Researcher: The target is hemerythrin from Rhodospirillales.

Target sequence: MPLIQWTDDFLIGHTAIDYDHQMLVNITNQVYDMKNAPKVSNAQIGQCMKQLVDYVERHFRREEEIFGATDYPLTDSHKKMHRDLEKVAREIYDLYRREPDLLNFGEVTEFLKRWLLDHILKHDMGYKPYLKG

Starting binder: DENDEEEYKREMMRFFRRLFSKMYENAAKAIRRFEKMRKKKRRKDDDDDDDDDDDADVSRKLRRAYRHLKRIKKLFRRFMAMMESL

All structures and binding outcomes here come from computation, not experiment.

Is the binder substitution R67L a gain or a loss for binding?

Modeller: A predicted gain. Neither arginine nor leucine at this helix 2 position keeps a steady contact with the target. Elsewhere, binder R64 now rests against target E99, while binder E5 loses its salt bridge to target K122. These shifts don't clearly explain the improvement. R67L is carried forward in the running best.

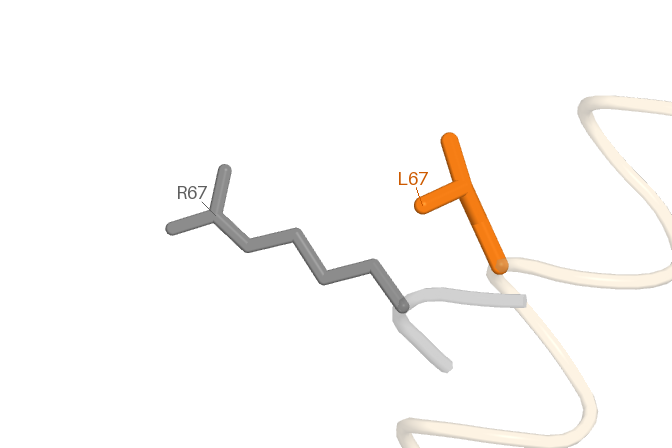
R67L, with the old side chain gray and the new one orange; target residues, otherwise blue, are too distant to be drawn. Each close-up shows one of several predicted models, with close polar atoms joined by dashes; the description keeps to bonds found in a majority of the models.

Researcher: Would K22A bind better or worse than the running best?

Modeller: Worse, by prediction. In helix 1, alanine touches target E107 as lysine does, but binder N26 trades its hydrogen bond to E107 for one to the target's L102 backbone, and binder M12 leaves target R114. Lysine's length and positive charge may suit this acidic neighbourhood, and K22 stays.

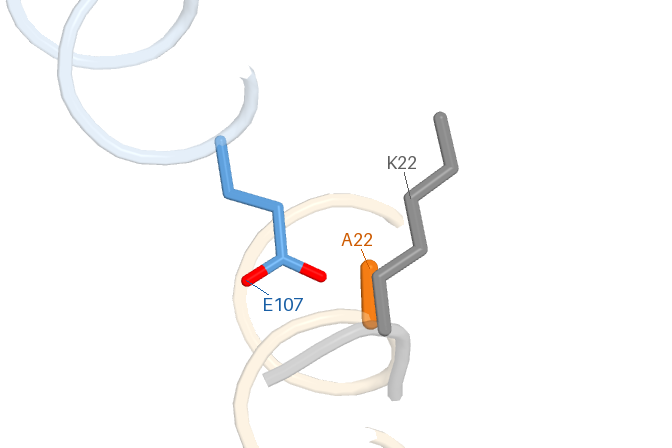
K22A beside target E107.

Researcher: Does F79L sacrifice binding strength?

Modeller: Yes, predicted strength falls. F79, in helix 2, has no consistent target contact in the running best, yet the leucine design has no reliable placement on the target. The contacts leave this unexplained.

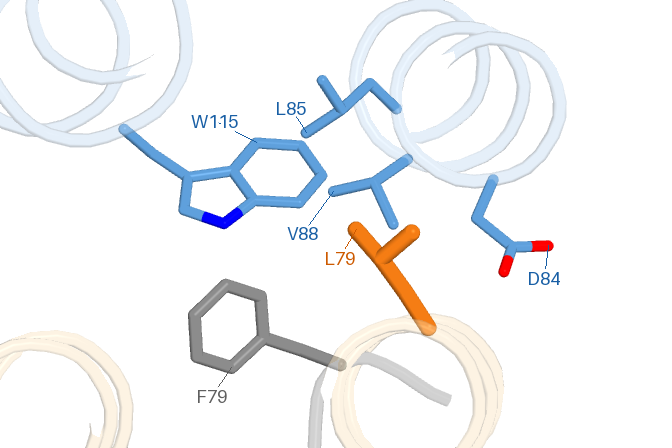
F79L overlaid on the earlier design's pose, with target D84, L85, V88 and W115.

Researcher: Is it true that A30V would leave binding unaffected?

Modeller: No, binding is expected to drop. A30 in helix 1 only grazes target L102, and with valine the binding arrangement becomes uncertain. A branched side chain may be too bulky here, or less comfortable in the helix.

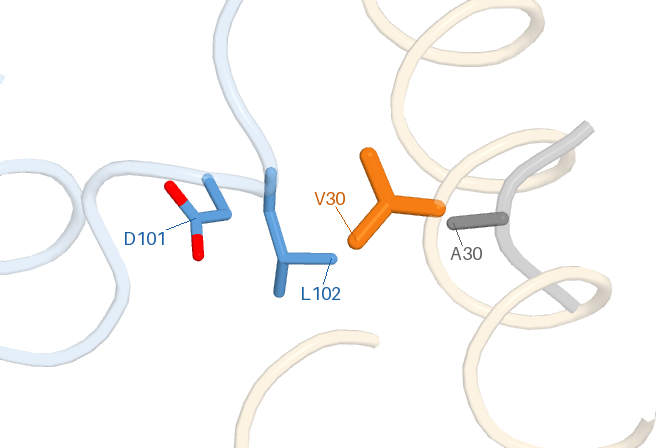
A30V near target D101 and L102.

Researcher: Is H68Y a gain or a loss, in your view?

Modeller: A loss, as modelled. H68 in helix 2 lies against target L95, E99 and L102, while the tyrosine design can't be placed with confidence. One possibility is that its hydroxyl fits poorly in this leucine-rich patch.

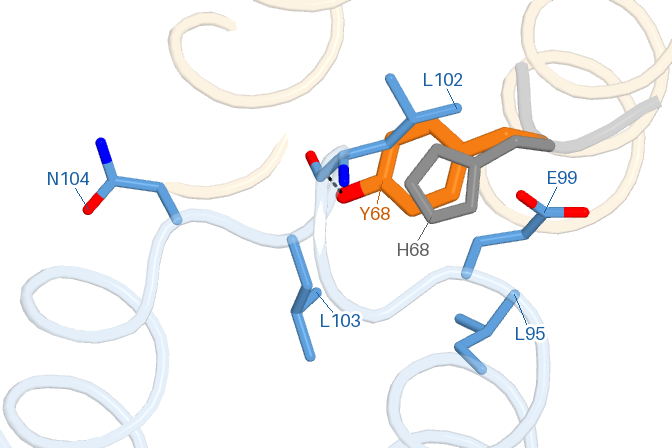
H68Y with target L95, E99, L102, L103 and N104.

Researcher: Would F15D bind better or worse than the running best?

Modeller: It is predicted to bind worse. F15 in helix 1 leans on target E110 and R114. Aspartate keeps the R114 contact and adds a salt bridge to it, but loses E110. Binder R14 also comes close to the like-charged target R114. Although binder S85 gains a hydrogen bond to target K80, binder M12, N26 and L75 lose contacts with target R114, E107 and I92, respectively. The new salt bridge apparently can't repay these costs.

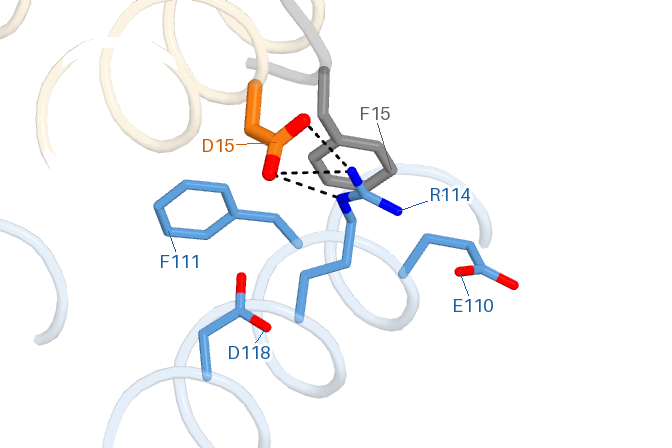
F15D with target E110, F111, R114 and D118.

Researcher: Does R64Q give up binding strength?

Modeller: Yes, a great deal in the prediction. R64 in helix 2 lies along target E99 and forms a salt bridge with it. Neutral glutamine can't make that bridge, but this design yields no dependable complex, so I can't pin the loss on charge.

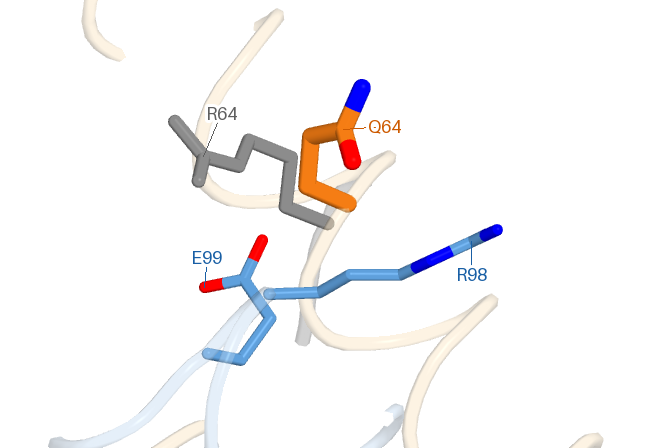
R64Q beside target R98 and E99.

Researcher: Would E11Y leave binding unaffected?

Modeller: No, computed binding drops. E11 in helix 1 has no lasting target contact in the running best, and the tyrosine design's position on the target is uncertain. The contacts offer no explanation.

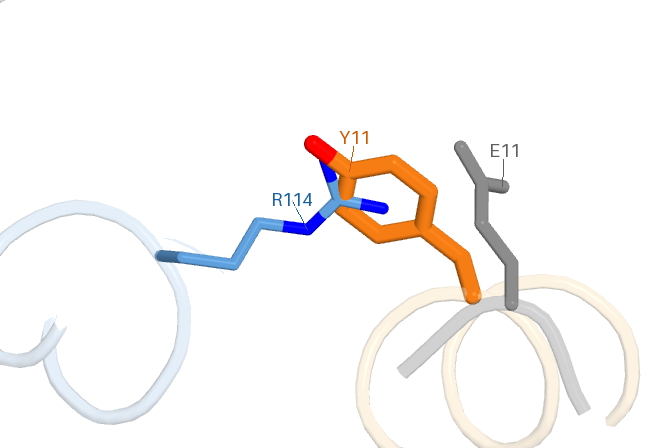
E11Y overlaid on the earlier design's pose, near target R114.

Researcher: Does H68F count as a gain or a loss?

Modeller: A predicted gain. Phenylalanine keeps histidine's contacts from helix 2 to target L95, E99 and L102, and also reaches L103. Binder R78 is no longer close to the like-charged target K87, though binder R71 loses its contact with target R98. Since tyrosine does worse and differs only by a hydroxyl, I infer that these leucines prefer a wholly nonpolar ring. The running best now carries R67L and H68F.

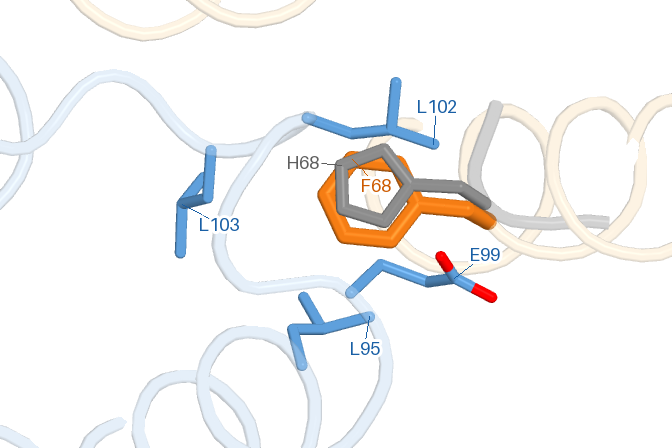
H68F with target L95, E99, L102 and L103.

Researcher: Would K22N bind better or worse than that running best?

Modeller: Worse, according to the prediction. Asparagine preserves this helix 1 contact with target E107, but binder F79 loses a contact it makes with target F111 in the running best. Like alanine, asparagine is shorter than lysine and uncharged, which suggests that merely touching E107 is not enough.

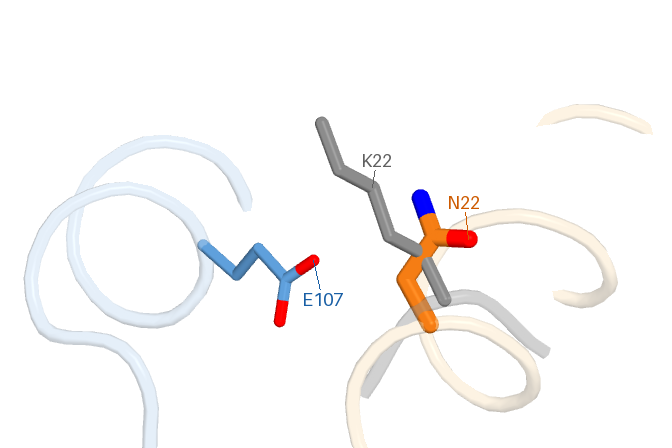
K22N beside target E107.

Researcher: Does A65E sacrifice binding strength?

Modeller: Yes, the predicted loss is large. A65 in helix 2 just brushes target L102, and the glutamate design finds no convincing fit. A longer, charged side chain is probably hard to accommodate beside that leucine and near the target's acidic E99.

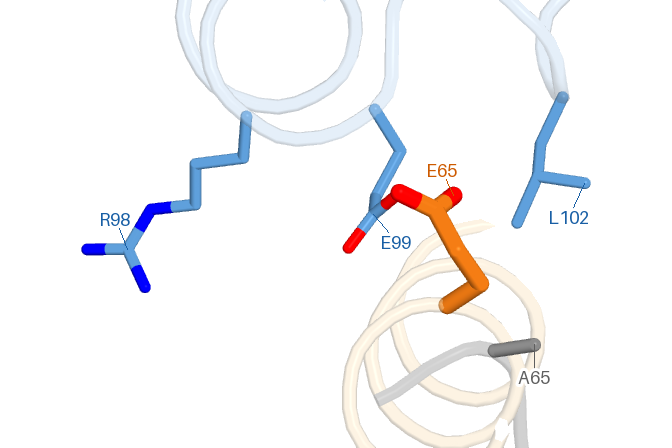
A65E overlaid on the earlier design's pose, with target R98, E99 and L102.

Researcher: Is it true that R64G would leave binding unaffected?

Modeller: Yes, predicted binding is essentially unchanged. Glycine in helix 2 loses the salt bridge and hardly reaches target E99. Helix 1 contacts shift too: binder M12 moves from target D118 to F111 and W115, binder N26 gains a hydrogen bond to the target's L102 backbone, and binder Y8 loses its hydrogen bond to D118 and its contact with target K122. The gains may offset the losses. The salt bridge therefore seems dispensable, and its absence alone can't explain R64Q. The running best keeps R64.

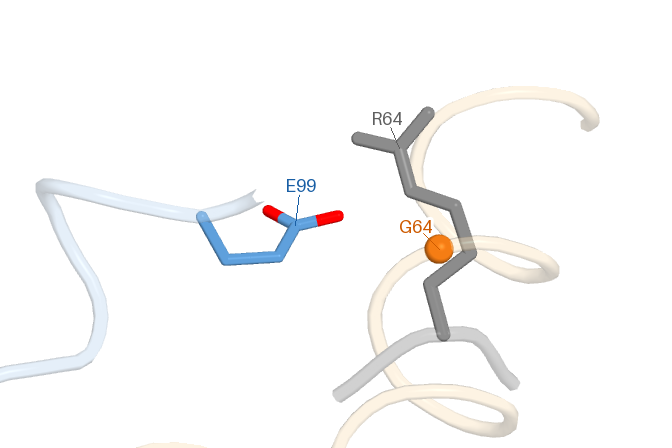
R64G beside target E99.

Researcher: Is F16Q a gain or a loss for binding?

Modeller: A large loss, as computed. F16 in helix 1 presses against target F111 and R114, and with glutamine no trustworthy bound arrangement emerges. A polar amide is probably a poor replacement for a ring that can cover both an aromatic neighbour and the hydrocarbon part of an arginine.

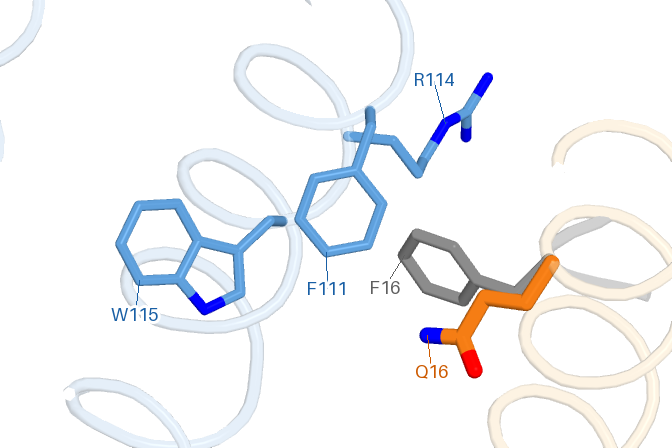
F16Q overlaid on the earlier design's pose, with target F111, R114 and W115.

Researcher: Would L19P bind better or worse than the running best?

Modeller: Far worse, by prediction. L19 sits against target E107 and F111, and the proline design can't be positioned reliably. Proline lacks the backbone hydrogen that a helix uses for bonding, so it likely distorts helix 1 as well as removing leucine's nonpolar surface.

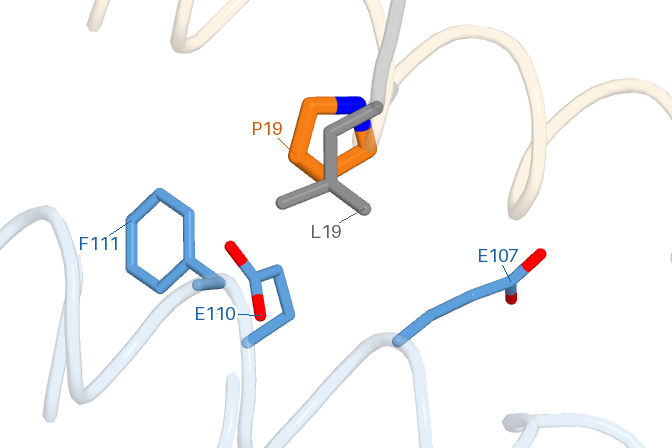
L19P with target E107, E110 and F111.

Researcher: Does Y8M cost binding strength?

Modeller: Yes, modelled strength declines. Y8, early in helix 1, hydrogen-bonds to target D118 and rests against D118 and K122. Methionine holds no steady target contact, and binder M12 loses target R114. A flexible chain seems unable to stand in for the broad ring and its hydroxyl.

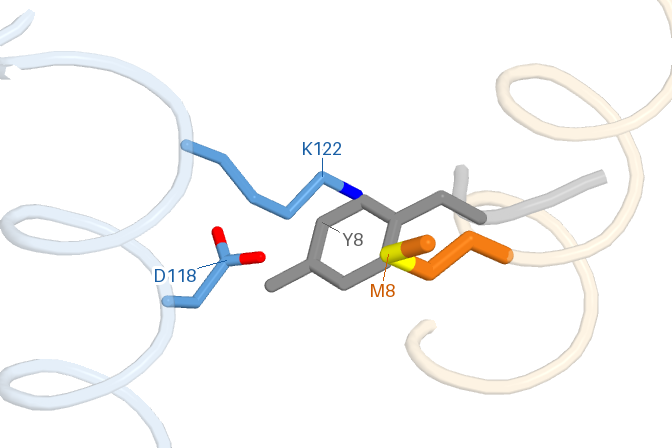
Y8M near target D118 and K122.

Researcher: Would Y8L leave binding as it is?

Modeller: No, predicted binding drops sharply. Leucine gives up tyrosine's contacts with target D118 and only skims K122. Farther along helix 1, binder F20 loses target F111, and binder M23 and N26 lose target E107. Both nonpolar replacements do worse, so tyrosine's shape or polar tip may help seat the helix.

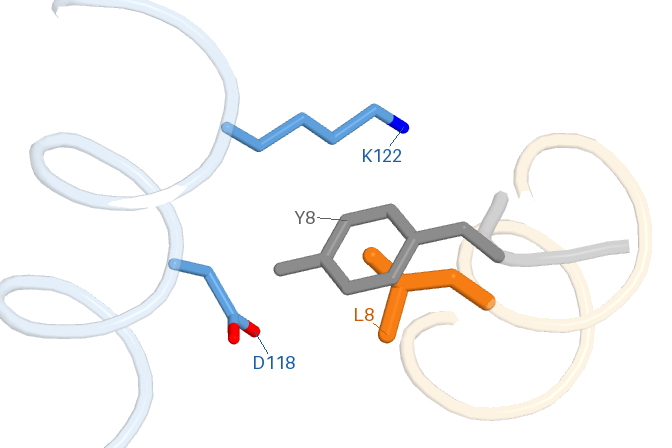
Y8L near target D118 and K122.

Researcher: In your view, is F15A a gain or a loss?

Modeller: A large predicted gain. In the running best, F15 touches only target R114, whereas alanine meets E110, F111 and R114. Other helix 1 residues find new partners: binder Y8 reaches target L121, binder E11 target R114, and binder M12 target F111. In exchange, Y8 loses its hydrogen bond to target D118 and its contact with K122, and binder F16 leaves R114.

I infer that a small side chain lets the helix settle closer. Aspartate is also smaller than phenylalanine, but its charge may be unwelcome beside target E110 and F111. F15A joins R67L and H68F in the running best.

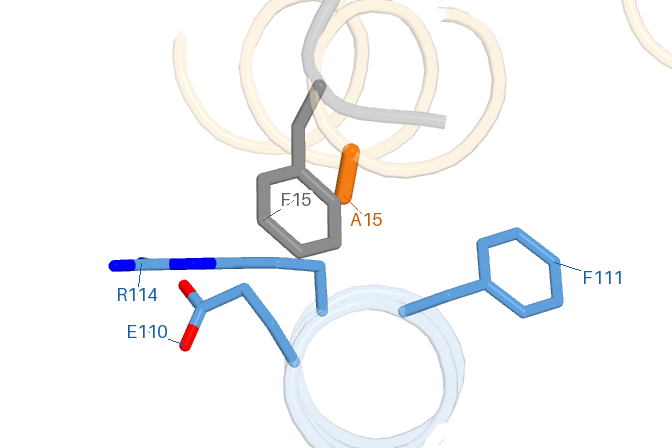
F15A with target E110, F111 and R114, the old binder overlaid on the new pose.

Researcher: Would E5S bind better or worse than this running best?

Modeller: It is expected to bind worse. E5, near the start of helix 1, touches target K122, and serine has no stable contact. Binder Y8 shifts from target L121 to H119 and H123, and binder L19 gains target I92, while binder E11 and M12 lose target R114 and D118, respectively. A long acidic side chain beside the lysine may help hold this end in place.

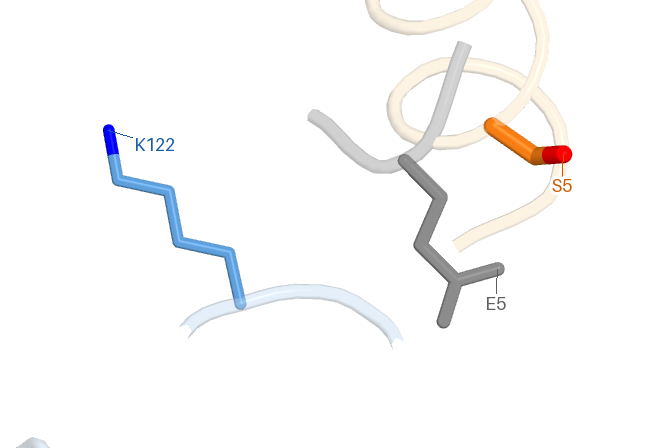
E5S near target K122.

Researcher: Does E11A sacrifice binding strength?

Modeller: No, predicted strength is about the same. Alanine touches target R114 from helix 1 just as glutamate does, suggesting that this contact doesn't need a negative charge. With no clear gain, the running best keeps E11.

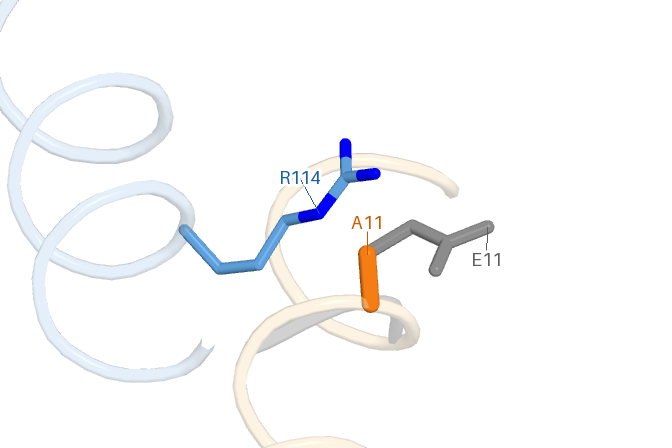
E11A beside target R114.

Researcher: Which design is best overall?

Modeller: The one carrying F15A, R67L and H68F. It is predicted to bind far better than the starting design, and its interface is modelled with confidence.

Final sequence: DENDEEEYKREMMRAFRRLFSKMYENAAKAIRRFEKMRKKKRRKDDDDDDDDDDDADVSRKLRRAYLFLKRIKKLFRRFMAMMESL

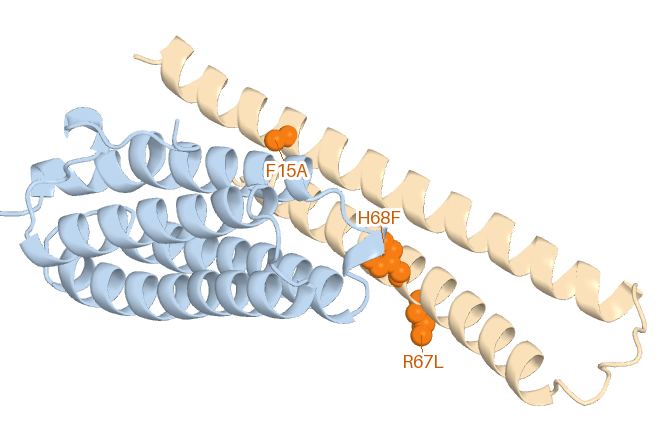
The final complex, with the target pale blue, the binder pale orange, and the F15A, R67L and H68F side chains as orange spheres.

Researcher: What does this target want from a binder?

Modeller: The predictions favor two helices that cover its nonpolar patches closely. On binder helix 1, M12, F16 and L19 gather around target F111, alongside a small, uncharged alanine at position 15. Tyrosine is preferred at binder position 8, against target L117, D118 and L121. On binder helix 2, position 68 favors a nonpolar ring against target L95, L102 and L103, and binder I72, L75, F79 and M82 extend the nonpolar face. Leucine is favored over arginine at binder position 67, for reasons the contacts don't reveal.

Around the edges, the predictions favor keeping the binder's long, charged E5 and K22. Binder position 64 accepts arginine or glycine but not glutamine, and position 11 tolerates alanine. They argue against added bulk at binder positions 11 and 30, acids at 15 and 65, glutamine at 16, tyrosine at 68, proline at 19, and swapping the rings at 8 and 79 for aliphatic chains.